Designing a minibinder against a Pyrococcus furiosus methyltransferase

The surface we are covering centers on one helix of the target, with strands on one side and proline-rich loops on the other. It offers a hydrophobic patch bordered by charged side chains. It belongs to methylated-DNA--protein-cysteine methyltransferase, a DNA repair protein from Pyrococcus furiosus.

Here is the target: MILEVRKFQVKNKAVYIGTLSEDKIFGIIFSIDEPEVIRHRIPTLINFLEKRLNKKLEIKEGNSGFSDVVFKTLIGKISNEEAAEFIEVSYLTKFERKLYIYLVENVKRGEVITYGELAKILNTSSRAVGAAVKRNPYPIIVPCHRVIGRKNPYLYTPKPEYKKFLLEVEGWTS

And here is our starting binder, 65 residues long: MEYSYIFQLMIEFLEELAEKNPKAREAAERIIEKAYKHGEKFLSEFYRQVYRLLEKNGIKPPFNF

Every structure and every binding outcome we discuss is computed, not measured.

At the start, the binder's first helix lies against target L3, V5 and R39. Its third helix runs along target P43, I46, N47 and E50, and its tail reaches the loops. Each variant is made from the best design so far, which we call the current lead.

1. First, P to G at position 61: predicted to bind slightly more tightly than the starting design. The proline, in the binder's tail, rests on target H40, whereas the glycine only grazes target T44. Lost packing doesn't explain a gain, though a more flexible tail may settle more easily. We carry G61 forward.

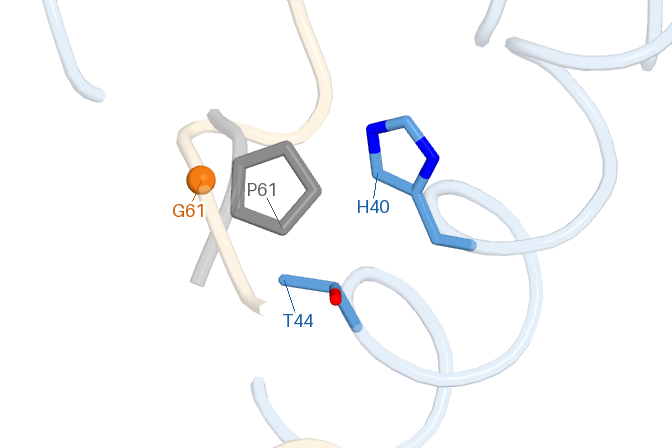
P to G at position 61, with the old side chain in gray, the new residue in orange, and target H40 and T44 in blue. These views use one predicted model apiece and draw its polar contacts as dashes; the text counts only contacts that most of the models share.

2. The variant with I to H at position 6 is predicted to perform on par with the current lead. In the first helix, isoleucine sits against target L3, V5 and E61. Histidine keeps those neighbors, adds target I42 and hydrogen-bonds to target E61, but binder Y47 loses its own bond to that glutamate. The changes may cancel, and we keep isoleucine.

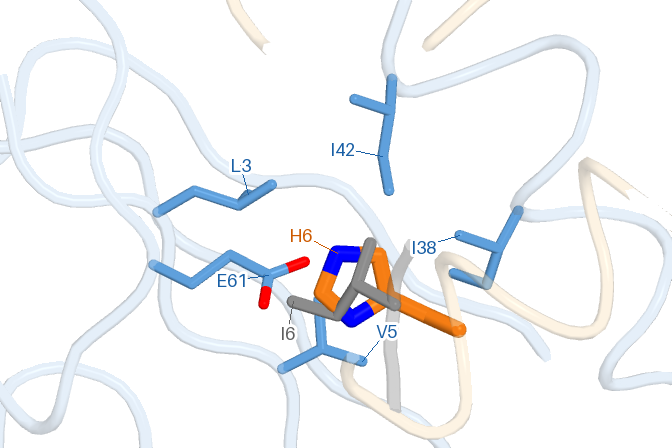
I to H at position 6, with target L3, V5, I42 and E61.

3. Combining Y to H at position 51 with N to E at position 64 greatly weakens predicted binding. Binder Y51 covers target P43 and T44 and hydrogen-bonds to target N47, while binder N64 bonds to the backbone of target K134 and N136. The variant cannot be placed reliably, so we can't see what replaces those contacts or say which mutation is responsible.

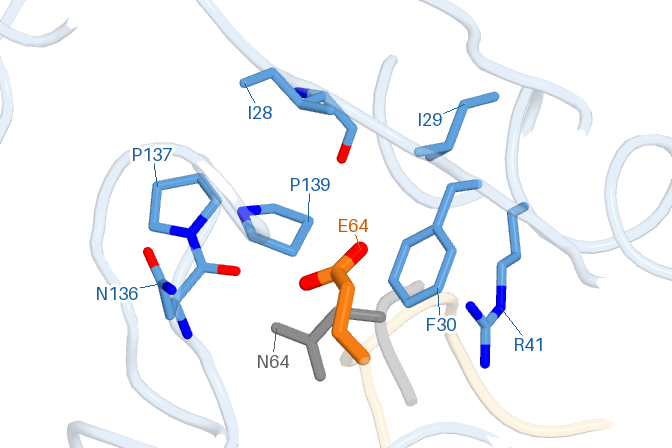
N to E at position 64, with target residues including R41, N136 and P139.

4. Next, M to Y at position 10 with V to I at position 50: expected to bind more loosely than the current lead. Both original residues touch target P43, from different helices, and the methionine also meets target R39. Larger side chains may crowd that spot, but without a trustworthy pose this is only an inference.

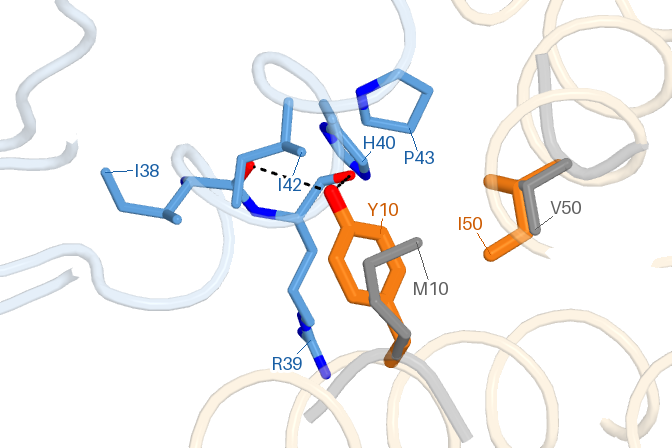
M to Y at position 10 and V to I at position 50, with target R39, I42 and P43.

5. With F to D at position 13 and R to F at position 48, the variant is predicted to perform far worse against the target. In the current lead, F13 leans on target R39, and R48 makes a salt bridge to target E50 and a hydrogen bond to the backbone of target L57. Phenylalanine can make neither of arginine's bonds, a plausible cost, though no clear pose emerges.

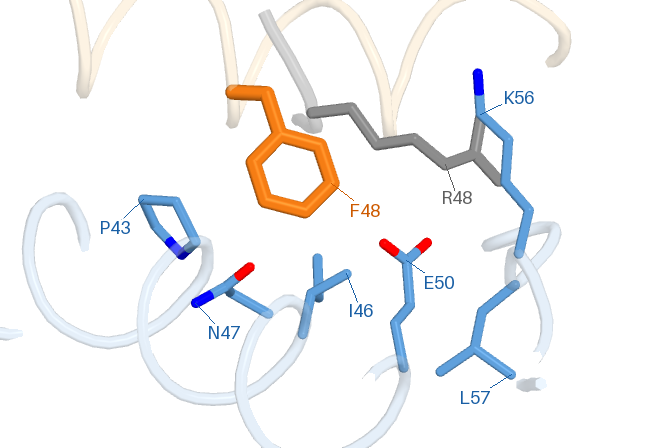
R to F at position 48, with target E50, K56 and L57.

6. Together, I to N at position 6, Y to N at position 51 and F to D at position 65 weaken modelled binding. All three original side chains supply packing, with binder F65 tucked among target residues including F30, Y162 and L166. Small polar replacements probably give up too much of it at once, but their placement is uncertain.

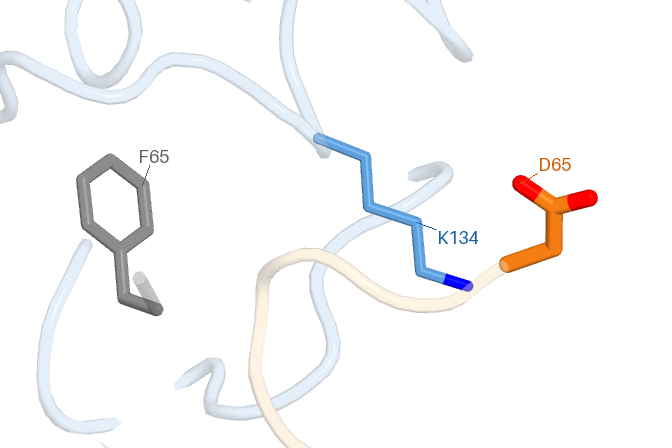
F to D at position 65 near target K134, with the old binder overlaid on the new pose.

7. Now S to K at position 4 with F to E at position 13: predicted to bind more tightly than the current lead. Position 4 gives up its hydrogen bond to target E61 and finds no lasting partner. Position 13 trades packing against target R39 for a salt bridge to it, plus a hydrogen bond to target H40. The binder's N-terminus also gains backbone bonds to the target strand from V5 to K7, while binder E16 loses its salt bridge. The new polar pairing may help, but it isn't tested alone. Both mutations go forward.

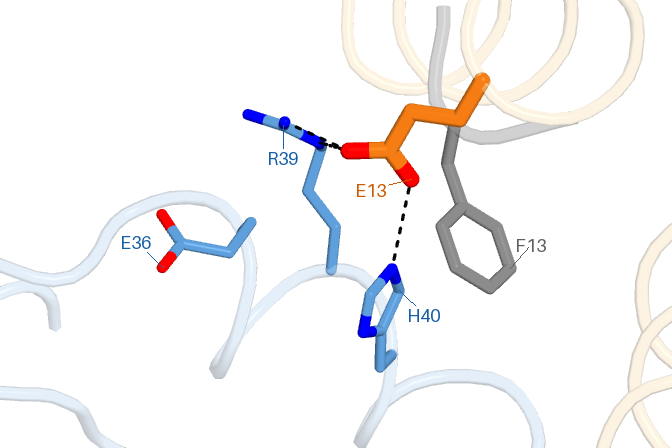
F to E at position 13, with target E36, R39 and H40.

8. The variant with I to Y at position 6, M to D at position 10, F to W at position 63 and N to L at position 64 is computed to perform far worse than the current lead. The tyrosine gains hydrogen bonds to target V5 and E61, and both tail residues gain packing. However, the aspartate lacks methionine's contact with target P43, and the binder's N-terminus loses its backbone bonds to the strand. Those losses may outweigh the gains.

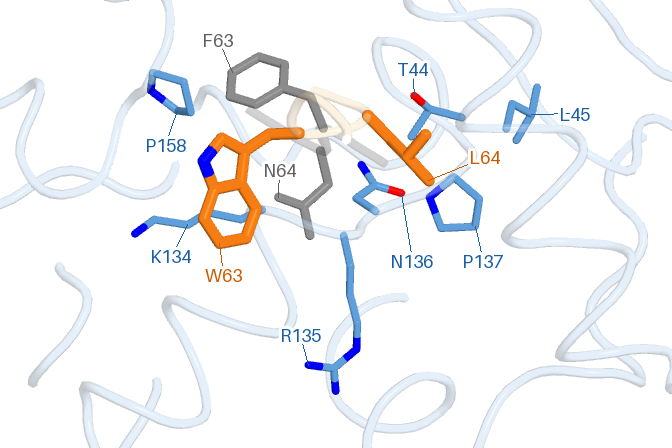
N to L at position 64 and F to W at position 63 near target T44, K134 and P158, with the old binder overlaid on the new pose.

9. Changing M to S at position 10, L to H at position 54 and G to N at position 61 sharply weakens predicted binding. Binder M10 lies against target R39 and P43, binder L54 touches target H40, and the glycine makes little contact. Losing two hydrophobic side chains may be the cost, although there is no dependable pose to check.

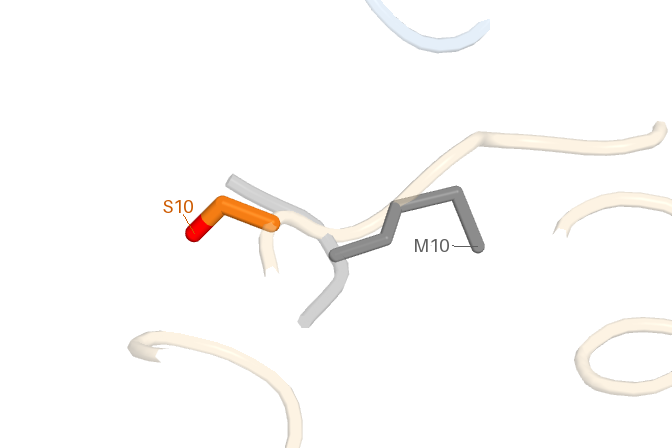
M to S at position 10, with the old binder overlaid on the new pose and no target residue close enough to draw.

10. Take R to H at position 48: expected to bind far more loosely than the current lead. Arginine reaches from the third helix to target E50, K56 and the backbone of L57. Histidine is shorter and mostly neutral, so it probably cannot maintain that salt bridge and hydrogen bond. This mutation alone leaves the binder without a well-defined pose.

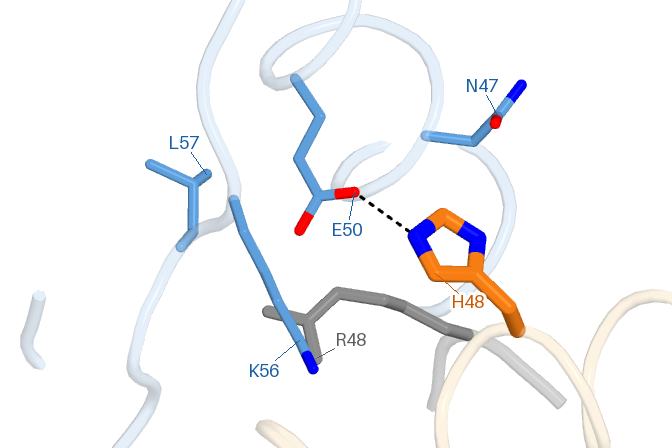
R to H at position 48, with target N47, E50, K56 and L57.

11. With Y to P at position 5, Y to I at position 47, I to L at position 59 and F to P at position 63, the variant is predicted to outperform the current lead. Position 47 gives up target L3 and its hydrogen bond to target E61, but stays on target I42, P43, I46 and I59, a patch that should suit isoleucine. Binder I6 picks up target L3 and E61, and the backbone of binder L59 bonds to target H40. The prolines make only glancing contact. We can't apportion the credit, and all four go forward.

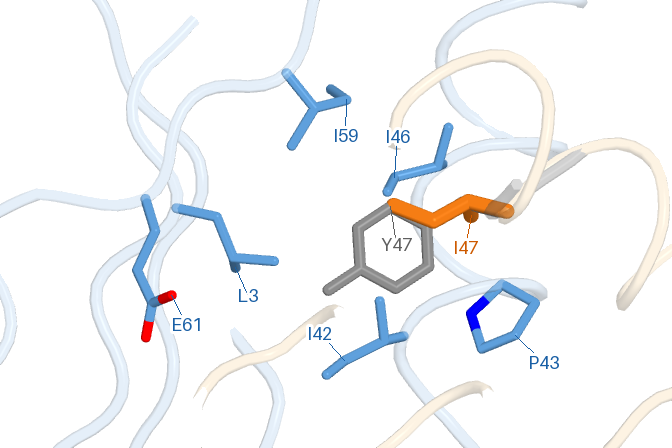
Y to I at position 47, with target I42, P43, I46, I59 and E61.

12. Combining S to R at position 44, I to V at position 47, G to N at position 61 and P to H at position 62 greatly weakens computed binding. In the current lead, S44 bonds to the backbone of target I59, I47 covers the hydrophobic patch, the G61 backbone bonds to target H40, and P62 brushes target R41. Arginine may be too large and valine too small, but the pose is too uncertain to tell.

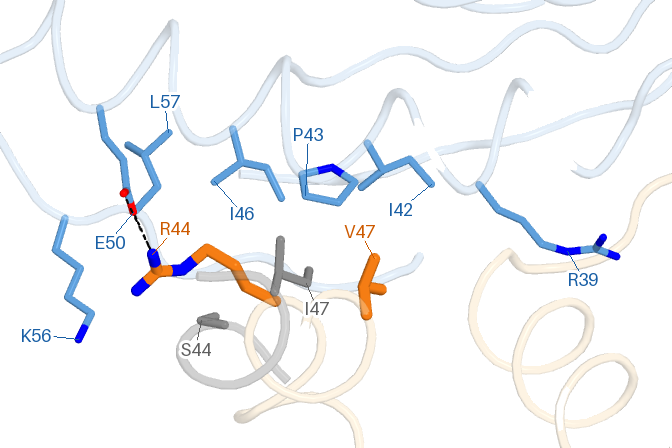
S to R at position 44 and I to V at position 47, with target I42, I46, E50 and L57.

13. We return to I to H at position 6: predicted to bind far more loosely than the current lead. Isoleucine here touches target L3 and E61, and the histidine variant has no reliable placement. The same mutation is neutral in variant 2, so context matters. Perhaps, with binder Y47 gone, contact with those two target residues depends more on position 6.

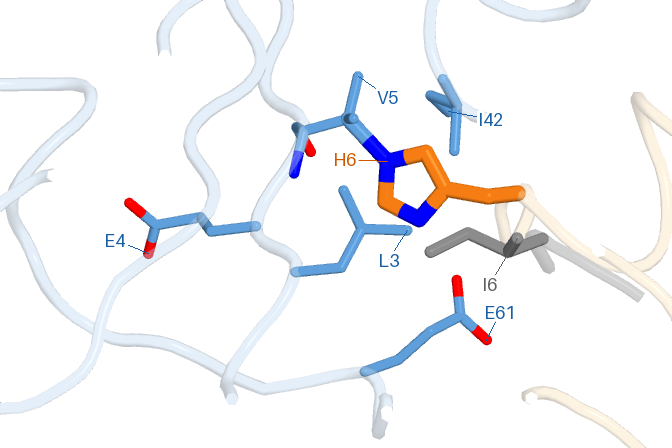
I to H at position 6, with target L3, E4, V5, I42 and E61.

14. The variant with E to Y at position 16, I to W at position 47, R to V at position 48 and Y to Q at position 51 is predicted to fare far worse against the target. It removes salt bridges to target R39 and E50, puts a bulky ring at the position facing the hydrophobic patch, and takes away the ring covering target P43. No convincing pose results. Given variant 10, losing the arginine could be enough.

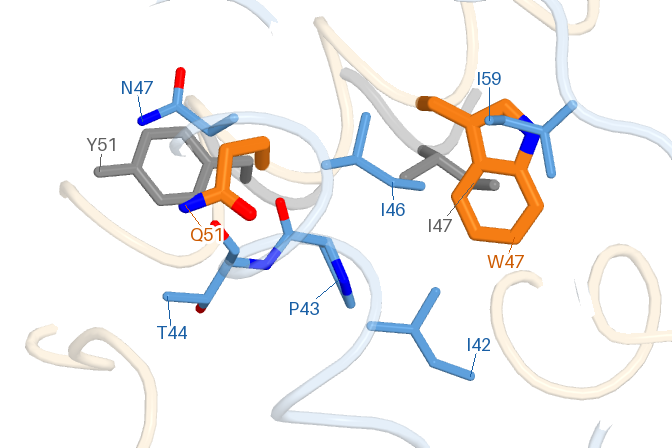
I to W at position 47 and Y to Q at position 51, with target P43, I46, N47 and I59.

15. Together, L to M at position 9, E to N at position 13 and F to Q at position 65 greatly strengthen predicted binding. Leucine touches only target R39, while methionine also reaches target V5 and I42. Asparagine gives up the salt bridge but hydrogen-bonds to both the side chain and backbone of target R39, and binder E16 takes over the bond to target H40. Glutamine leaves phenylalanine's site around target F30 and L166 for target P158. A closer fit along the first helix may explain the gain, though no mutation is isolated. We keep all three.

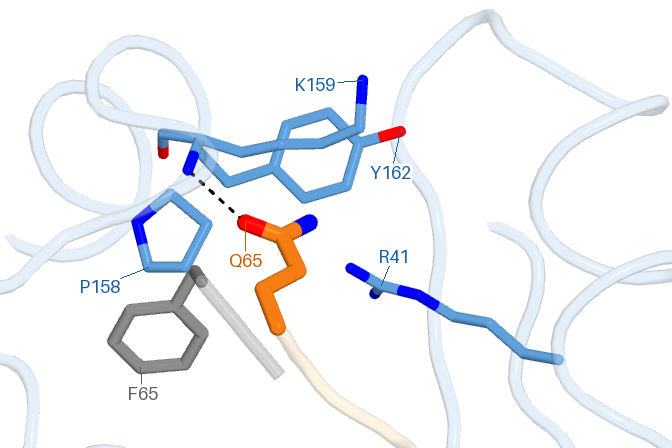
F to Q at position 65 near target R41, P158, K159 and Y162, with the old binder overlaid on the new pose.

16. Consider L to N at position 54: predicted to be about indistinguishable from the current lead. Leucine only skims target P43, and asparagine only skims target H40, which suggests that this position now matters little. Other contacts shift in both directions, and we keep leucine.

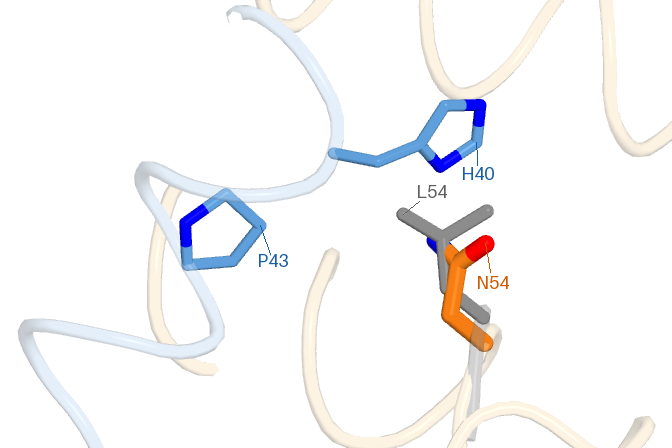
L to N at position 54, with target H40 and P43.

The best design overall is variant 15, predicted to bind far better than the start.

Its sequence is: MEYKPIFQMMIENLEELAEKNPKAREAAERIIEKAYKHGEKFLSEFIRQVYRLLEKNGLKGPPNQ

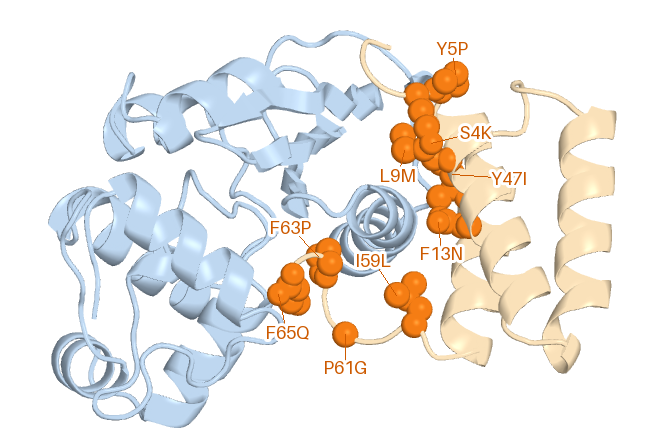
The final complex, with the target pale blue, the binder pale orange, and side chains that differ from the start as orange spheres.

So what does this target want? On the binder's third helix, the predictions favor arginine at 48, reaching target E50 and the L57 backbone. They also favor isoleucine at 47 on the hydrophobic patch, flanked by serine at 44 and tyrosine at 51, although those three are only tested in combinations.

On the first helix, they favor hydrophobic side chains at 6, 9 and 10, covering target L3, V5, I42 and P43. Polar residues then surround target R39 and H40, with glutamates at 12 and 16 and asparagine at 13. The tail accepts more change, with a slight preference for glycine over proline at 61.

The clearest things to avoid are histidine at 48 and, in the later design, histidine at 6. The predictions also caution against replacing binder M10 or Y51, since every combination that does so fares worse.